The starting design is a 122-residue nanobody set against a putative restriction endonuclease domain-containing protein from Clostridium neonatale. Every structure and binding outcome described here comes from computation, with nothing measured.

Target sequence: MLLNKIESLLSKNFIINPSTSYLEQINFFDTIIEIVTDNKNNKCYTEKLFLYDKLKVKEYWIIDFNKNHIFIYKLPKDNFDLQIYDLDDDLKTTITKKLQIDI

Starting nanobody: EVQLQASGGGLVQAGGSLRLSCAASGSDFTIQIAAWYRQSPGKERELVAKSLLVLTYYADSVKGRFTISNDAAKNTVDLQMNSLKPEDTAVYYCNALLVRLSSSRVRRADVWGQGTQVTVSS

Predicted complex (target, then binder):
Amino acid sequence: MLLNKIESLLSKNFIINPSTSYLEQINFFDTIIEIVTDNKNNKCYTEKLFLYDKLKVKEYWIIDFNKNHIFIYKLPKDNFDLQIYDLDDDLKTTITKKLQIDI
Amino acid sequence: EVQLQASGGGLVQAGGSLRLSCAASGSDFTIQIAAWYRQSPGKERELVAKSLLVLTYYADSVKGRFTISNDAAKNTVDLQMNSLKPEDTAVYYCNALLVRLSSSRVRRADVWGQGTQVTVSS
Repeated sequence: MLLNKIESLLSKNFIINPSTSYLEQINFFDTIIEIVTDNKNNKCYTEKLFLYDKLKVKEYWIIDFNKNHIFIYKLPKDNFDLQIYDLDDDLKTTITKKLQIDI
Repeated sequence: EVQLQASGGGLVQAGGSLRLSCAASGSDFTIQIAAWYRQSPGKERELVAKSLLVLTYYADSVKGRFTISNDAAKNTVDLQMNSLKPEDTAVYYCNALLVRLSSSRVRRADVWGQGTQVTVSS
């Protein structure tokens, strides 16, 4: 369930929308989260996925408030996977509150 | 409505090569994760190779001999098999997670292709 995954995330080291200044420290984080709010940023599904795999990130979330879904990539080489969850208005409200996101 | 079509099997002498291909059909579905499995008689189906973009995984028994590759524009995933051995004889299956992004709902399909026989003679 998505809510169980969010609660698990809150107990770990994660960063939302890391700037380039955090790339040297990226391995400190268990999870990298990118927030998408418009149609114009396709890089999260392409270049950033490749970057975070190269940096040995274990888990990468794309929370897309424009297309109303969450992609959760697990990136370990021998067990990589993708999980996809739909977002409805209740989940959006819960997620923005729990992650302290200002949309 | 979305299907995978596997092809490229056949009979080959040990040391030879084959290229398997798996093509996805269906409007606006793209391959996100693709895999090749194989199954010999009396054995369980085993993972041979798996890909997500440039990420690849290979079973130890095929490392250095097999190469998986994606072509996002053609919506295909191929398995190049070199230095084939008799123990590579099996029915090979492709599997893919395909995704269609829409304005309101993501559609996903976990699809298997038909098996294609690979036979490697001594």

Residues are numbered sequentially along each chain, without an antibody numbering scheme.

All three binding loops meet the target. In CDR1, Gln32 and Ile33 lie against the target's Leu82. In CDR2, Leu53 and Val54 touch a target helix at Leu49 and Phe50, while Lys50, Leu52, Leu55 and Tyr57 gather around Phe80 on a target loop. In CDR3, Leu97, Val99 and Val106 rest on strands carrying the target's Leu82, Phe71 and His69.

Each trial mutates the working design, meaning the best so far, and is compared with it.

## Trial 1: Position 54

What happens when the nanobody's Val54, in CDR2, is mutated to Thr?

Prediction: The effect is positive, and this becomes the working design. Valine leaned on the target's Phe50. Threonine is similar in shape but carries a hydroxyl, and it trades that contact for a hydrogen bond to the target's Asp53. A polar partner probably suits this acidic spot on the helix. Nearby, the nanobody's Leu53 gains contact with Asp53, and Leu55 shifts from Asp53 to the target's Lys77.

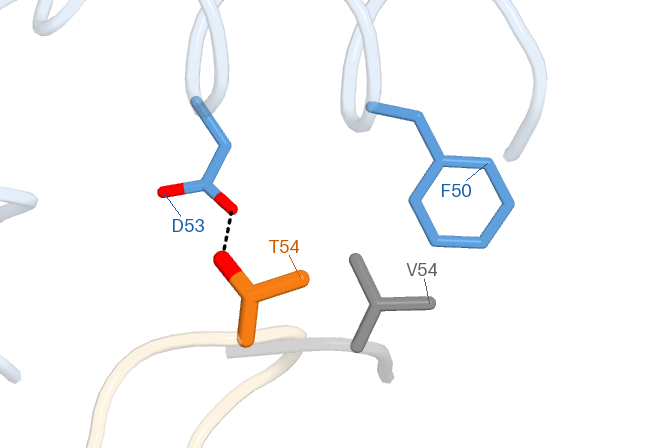
Val54 to Thr beside the target's Phe50 and Asp53, with the old side chain in gray, the new one in orange and target residues in blue. Throughout, dashed lines are the polar contacts of just the one model drawn; a bond that most other predictions lack is treated as absent in the text.

## Trial 2: Position 53

How does the design respond to Leu53 to Gly, in CDR2?

Prediction: The variant is expected to be a weaker binder and is set aside. Leucine lies across the target helix at Leu49, Phe50 and Asp53, whereas glycine makes no lasting contact. The likely cost is leaving a hydrophobic patch uncovered.

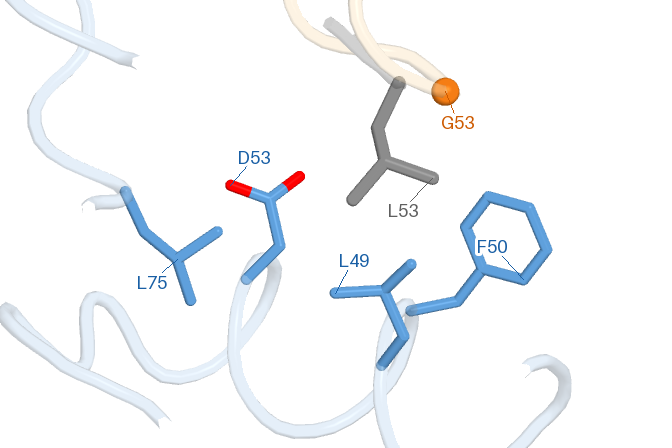
Leu53 to Gly, with the target's Leu49, Phe50, Asp53 and Leu75.

## Trial 3: Positions 55, 56 and 57

What comes of combining Leu55 to Val, Thr56 to Val and Tyr57 to Ser in CDR2?

Prediction: The set is predicted to boost binding, and all three mutations carry forward. Val55 keeps the target's Lys77 and Phe80 but no longer reaches Leu75. Position 56 only grazes Lys77 and Phe80, before and after, and Ser57 touches Phe80 as tyrosine did.

Meanwhile, the nanobody's Thr54 settles against the target's Asp53 and adds a backbone hydrogen bond to it. Smaller neighbours may let the loop sit closer, though no single mutation can take the credit.

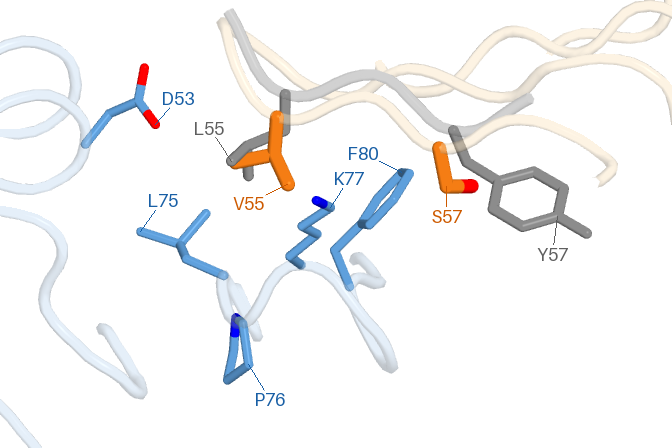
Leu55 to Val and Tyr57 to Ser, with the target's Asp53, Leu75, Lys77 and Phe80.

## Trial 4: Position 52

What does Leu52 to Gly do in CDR2?

Prediction: The effect is strongly negative, so Leu52 stays. Leucine nestles against the target's Tyr73, Phe80 and Asp81, and with glycine the nanobody has no reliable placement. Removing the side chain probably leaves a gap beside the aromatic rings and may also loosen the loop.

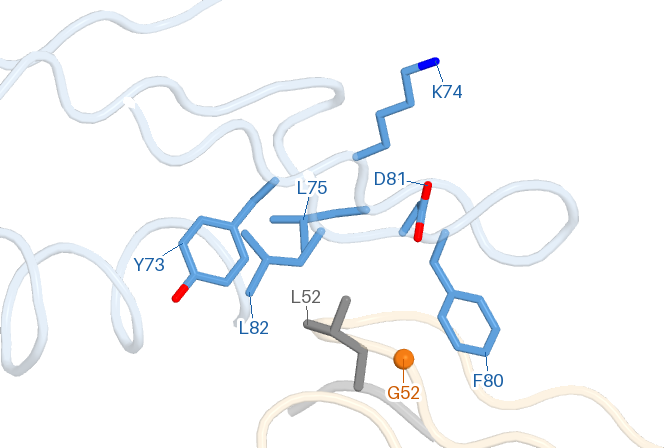
Leu52 to Gly, overlaid on the working design's pose near the target's Tyr73, Phe80 and Asp81.

## Trial 5: Position 53

How does Leu53 to Glu fare?

Prediction: This mutation is predicted to be very harmful and is dropped. No convincing complex emerges, but the leucine's surroundings suggest why. Glutamate would bring a negative charge against the target's hydrophobic Leu49 and Phe50, and next to the like charge of Asp53. That could cost more than simply vacating the space, as glycine did.

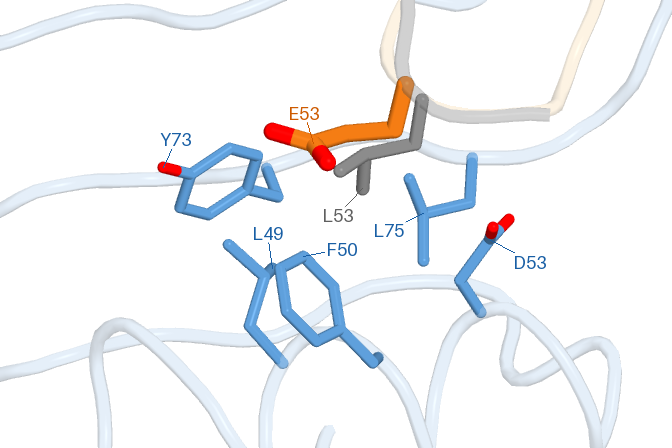
Leu53 to Glu, overlaid on the working design's pose near the target's Leu49, Phe50 and Asp53.

## Trial 6: Position 105

What follows from Arg105 to Ser, in CDR3?

Prediction: The variant is expected to be a stronger binder and becomes the working design. Both arginine and serine only brush the target's Lys67, so the new contacts arise elsewhere in the loop. The nanobody's Leu101 now rests against Lys67, and the backbone of Ser103 hydrogen-bonds to the target's Asn66. Removing a bulky positive side chain near a lysine plausibly lets CDR3 draw in.

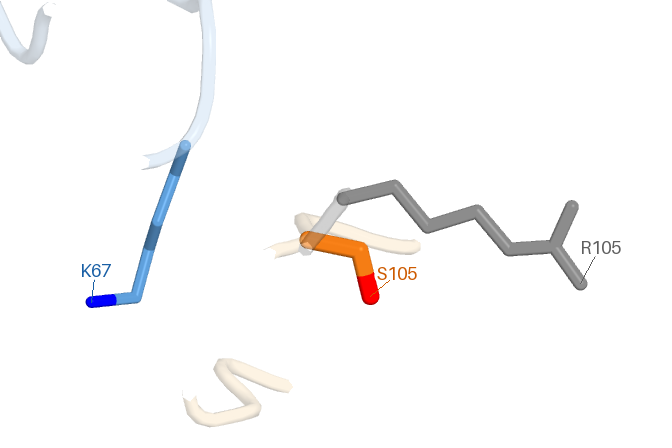
Arg105 to Ser beside the target's Lys67.

## Trial 7: Positions 53, 57 and 108

What if Leu53 to Arg and Ser57 to Trp in CDR2 join Arg108 to Met in CDR3?

Prediction: The combination is predicted to diminish binding sharply and is not kept. Its placement is too uncertain to show new contacts. Arg53 would put a charge on the target's Leu49 and Phe50, and Trp57 would add bulk beside Phe80. In the working design, Arg108 lies against the target's Ile84, hydrogen-bonds to its backbone and forms a salt bridge with Asp86. Methionine cannot supply those polar links, but any of the three mutations could be responsible.

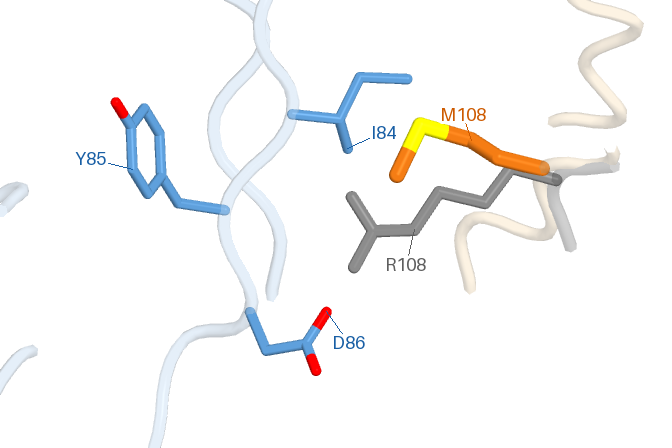
Arg108 to Met, overlaid on the working design's pose near the target's Ile84, Tyr85 and Asp86.

## Trial 8: Position 52

What is the effect of Leu52 to Ser?

Prediction: A much weaker binder is expected, and leucine remains. As with glycine, the nanobody finds no dependable position. Serine is small and polar, a poor substitute against the target's Tyr73 and Phe80. The two results together suggest that this site needs hydrophobic bulk.

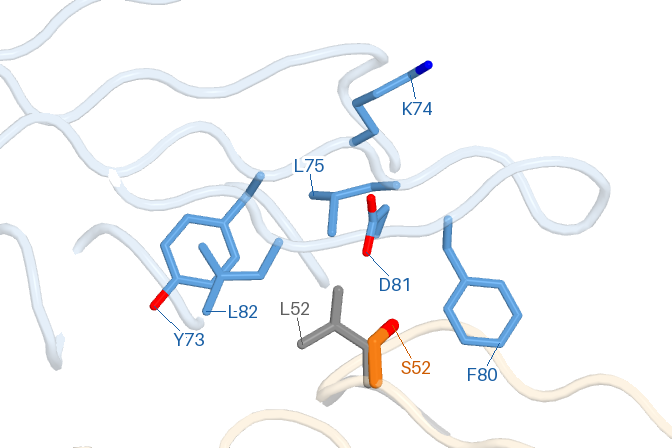
Leu52 to Ser, overlaid on the working design's pose near the target's Tyr73, Phe80 and Asp81.

## Trial 9: Positions 50, 53 and 106

How do Lys50 to Arg and Leu53 to Glu in CDR2 perform with Val106 to Thr in CDR3?

Prediction: Their joint effect is strongly negative, and the working design stands. The variant yields no trustworthy arrangement. The nanobody's Lys50 normally lies along the target's Phe80 and hydrogen-bonds to its backbone, while Val106 touches the target's Lys67, His69 and Phe71. Arginine and threonine are fairly conservative replacements, but Glu53 was very damaging alone, so little can be learned about them here.

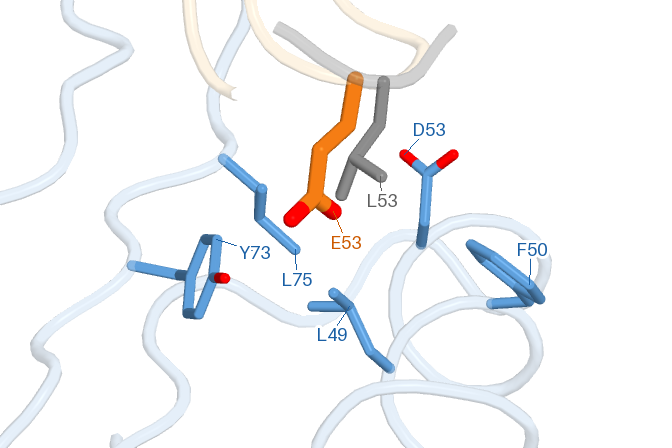
Leu53 to Glu, overlaid on the working design's pose near the target's Leu49, Phe50 and Asp53.

## Trial 10: Positions 53, 102 and 103

What results from Leu53 to Phe in CDR2, together with Ser102 to Lys and Ser103 to His in CDR3?

Prediction: The trio is predicted to be very harmful and is discarded. How it would sit is unresolved. Phenylalanine remains hydrophobic but may be too large for leucine's place on the target helix. The backbones of Ser102 and Ser103 hydrogen-bond to the target's Lys67 and Asn66, respectively. Larger side chains could disturb that fit, and Lys102 might repel Lys67. The trial cannot separate these possibilities.

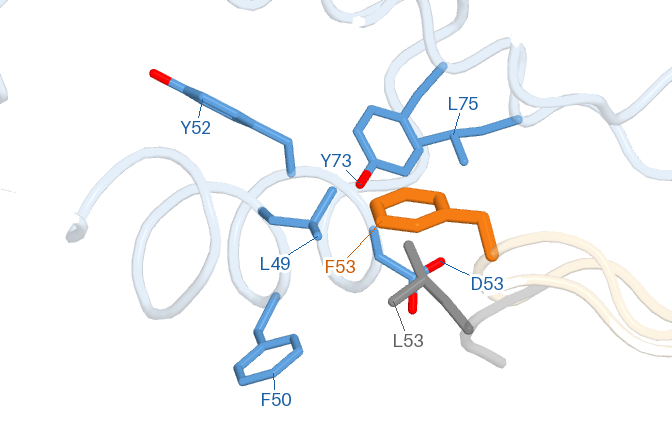
Leu53 to Phe, overlaid on the working design's pose near the target's Leu49, Phe50, Tyr52 and Asp53.

## Trial 11: Position 32

What does the design make of Gln32 to Lys, in CDR1?

Prediction: Binding is predicted to diminish greatly, so Gln32 is retained. In the working design, glutamine hydrogen-bonds to the target's Tyr73 and lies against Leu82. With lysine, no credible binding mode appears. A neutral amide can both donate and accept hydrogen bonds, whereas lysine only donates and brings a charge that probably sits badly in these largely nonpolar surroundings.

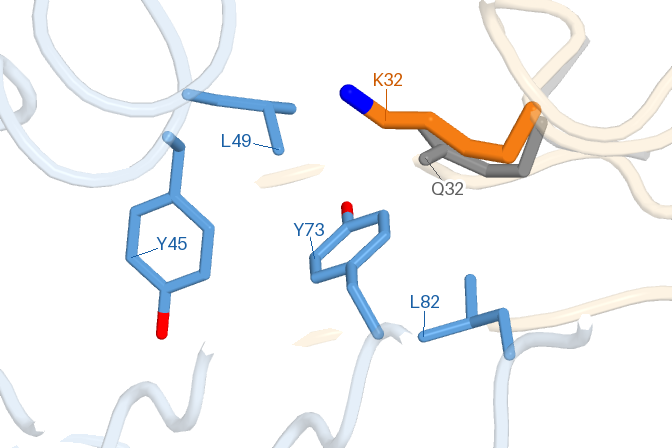
Gln32 to Lys, overlaid on the working design's pose near the target's Tyr45, Leu49, Tyr73 and Leu82.

## Trial 12: Position 55

What happens with Val55 to Leu, which restores the starting residue?

Prediction: The mutation is predicted to be harmless but offers no clear gain, so Val55 stays. Leucine keeps the target's Lys77 and Phe80 and regains Leu75, while the nanobody's Thr54 loses its close packing with the target's Asp53. These changes may offset each other. The result also suggests that Val55 alone does not explain trial 3.

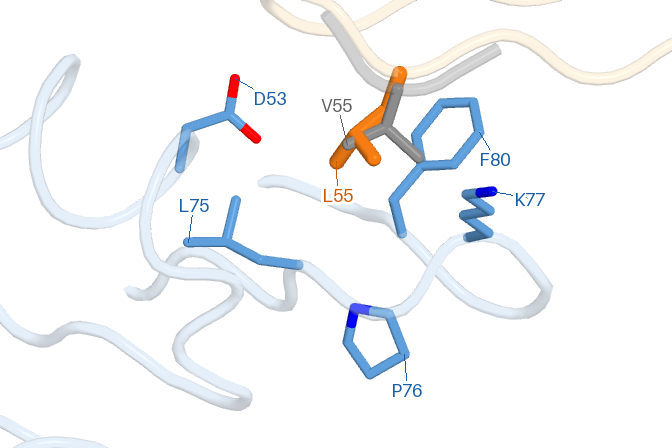
Val55 to Leu, with the target's Asp53, Leu75, Lys77 and Phe80.

## Trial 13: Positions 53, 97 and 106

How does Leu53 to Gly in CDR2 play out alongside Leu97 to Phe and Val106 to His in CDR3?

Prediction: This variant is expected to be a far weaker binder and is left behind. Its position on the target is unclear. Gly53 already hurt an earlier design by itself. Phe97 might also crowd the target's Leu82, and the larger, more polar His106 might not fit valine's place against Lys67, His69 and Phe71. Neither CDR3 mutation is tested alone.

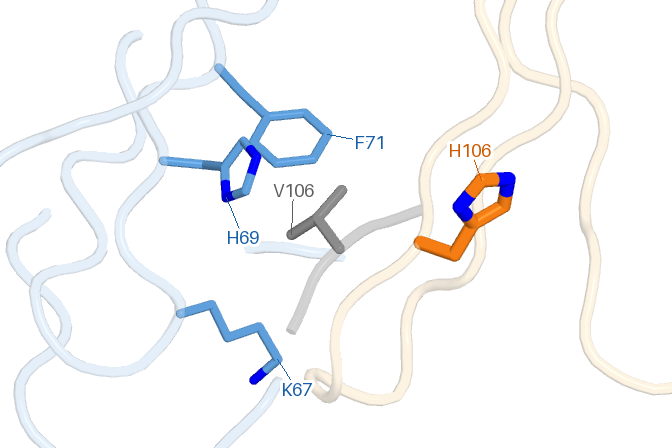
Val106 to His, overlaid on the working design's pose near the target's Lys67, His69 and Phe71.

## Trial 14: Position 103

Where does Ser103 to Asp, in CDR3, leave the design?

Prediction: The effect is about neutral, and Ser103 is kept. Aspartate loses serine's contact with the target's Asn39 but preserves the hydrogen bond to Asn66. That bond uses the nanobody's backbone, which may explain why the side chain can change.

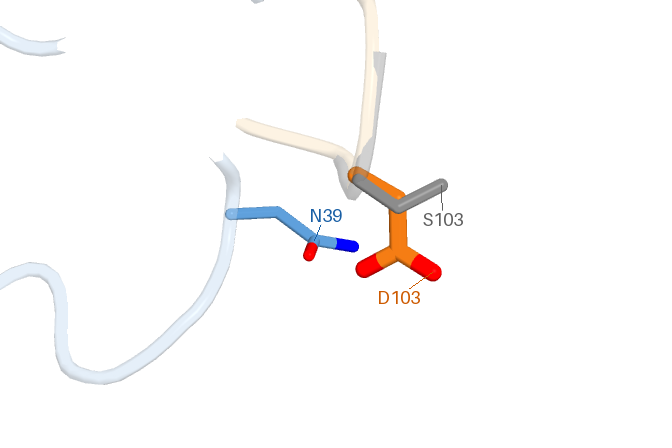
Ser103 to Asp beside the target's Asn39.

## Trial 15: Positions 50, 101 and 105

What about Lys50 to Gly in CDR2, with Leu101 to Ala and Ser105 to Asp in CDR3?

Prediction: The effect is heavily negative, and none of these carries forward. The complex cannot be modelled with confidence. Gly50 removes the side chain that holds the target's Phe80, and Ala101 shortens one that spans the target's Tyr45, Lys67 and Phe71. Asp105 could in principle attract Lys67, which serine only skims. Lost packing is a plausible cause, though the individual effects are unknown.

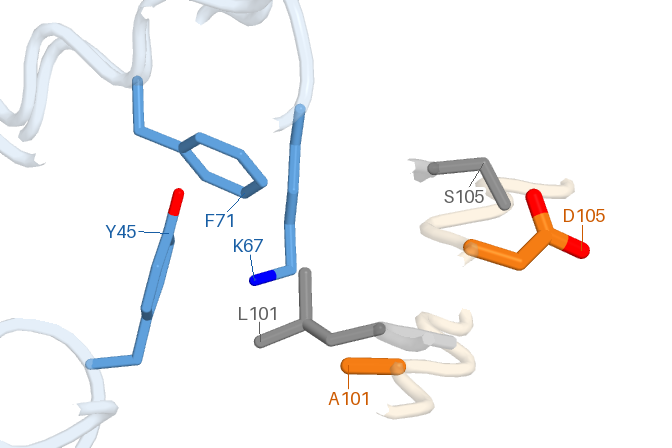
Leu101 to Ala and Ser105 to Asp, overlaid on the working design's pose near the target's Tyr45, Lys67 and Phe71.

## Trial 16: Position 104

How does Ser104 to Trp, in CDR3, turn out?

Prediction: It is predicted to be harmless, with no real benefit, so Ser104 remains. Serine and tryptophan alike make only glancing contact with the target's Asn66 and Lys67. The side chain probably faces solvent, where extra bulk changes little.

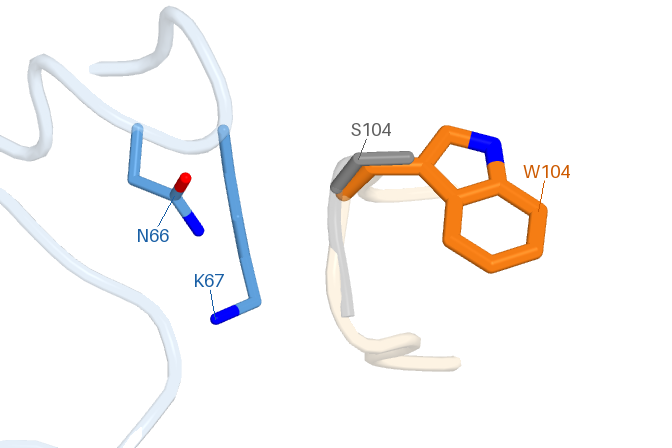
Ser104 to Trp beside the target's Asn66 and Lys67.

## What the target wants

The best design overall comes from trial 6 and carries Val54 to Thr, Leu55 to Val, Thr56 to Val, Tyr57 to Ser and Arg105 to Ser. It is expected to be a much stronger binder than the start, although its modelled interface is only moderately confident.

Final nanobody: EVQLQASGGGLVQAGGSLRLSCAASGSDFTIQIAAWYRQSPGKERELVAKSLLTVVSYADSVKGRFTISNDAAKNTVDLQMNSLKPEDTAVYYCNALLVRLSSSSVRRADVWGQGTQVTVSS

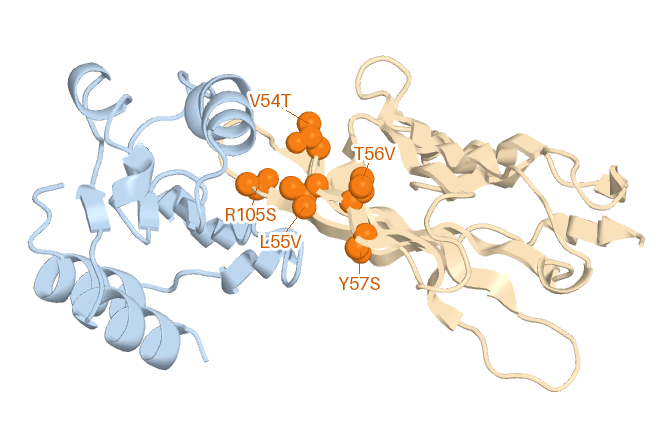
The whole final complex, with the target in pale blue, the nanobody in pale orange and the side chains that differ from the start as orange spheres.

The predictions favor leucine at nanobody positions 52 and 53, covering the target's Tyr73 and Phe80 and its Leu49 and Phe50, respectively. They also favor well-placed neutral polar groups: Thr54 for the target's Asp53, and Gln32 for its Tyr73. Near the target's Lys67, a small, uncharged residue at 105 is preferred to arginine.

The nanobody's Lys50, Leu97, Leu101, Val106 and Arg108 also carry the modelled interface and look worth preserving, though they were only mutated in combinations. Position 55 accepts valine or leucine, 103 tolerates aspartate and 104 tolerates tryptophan. Above all, the predictions argue against tiny side chains at 52 or 53, a negative charge at 53 and a lysine at 32.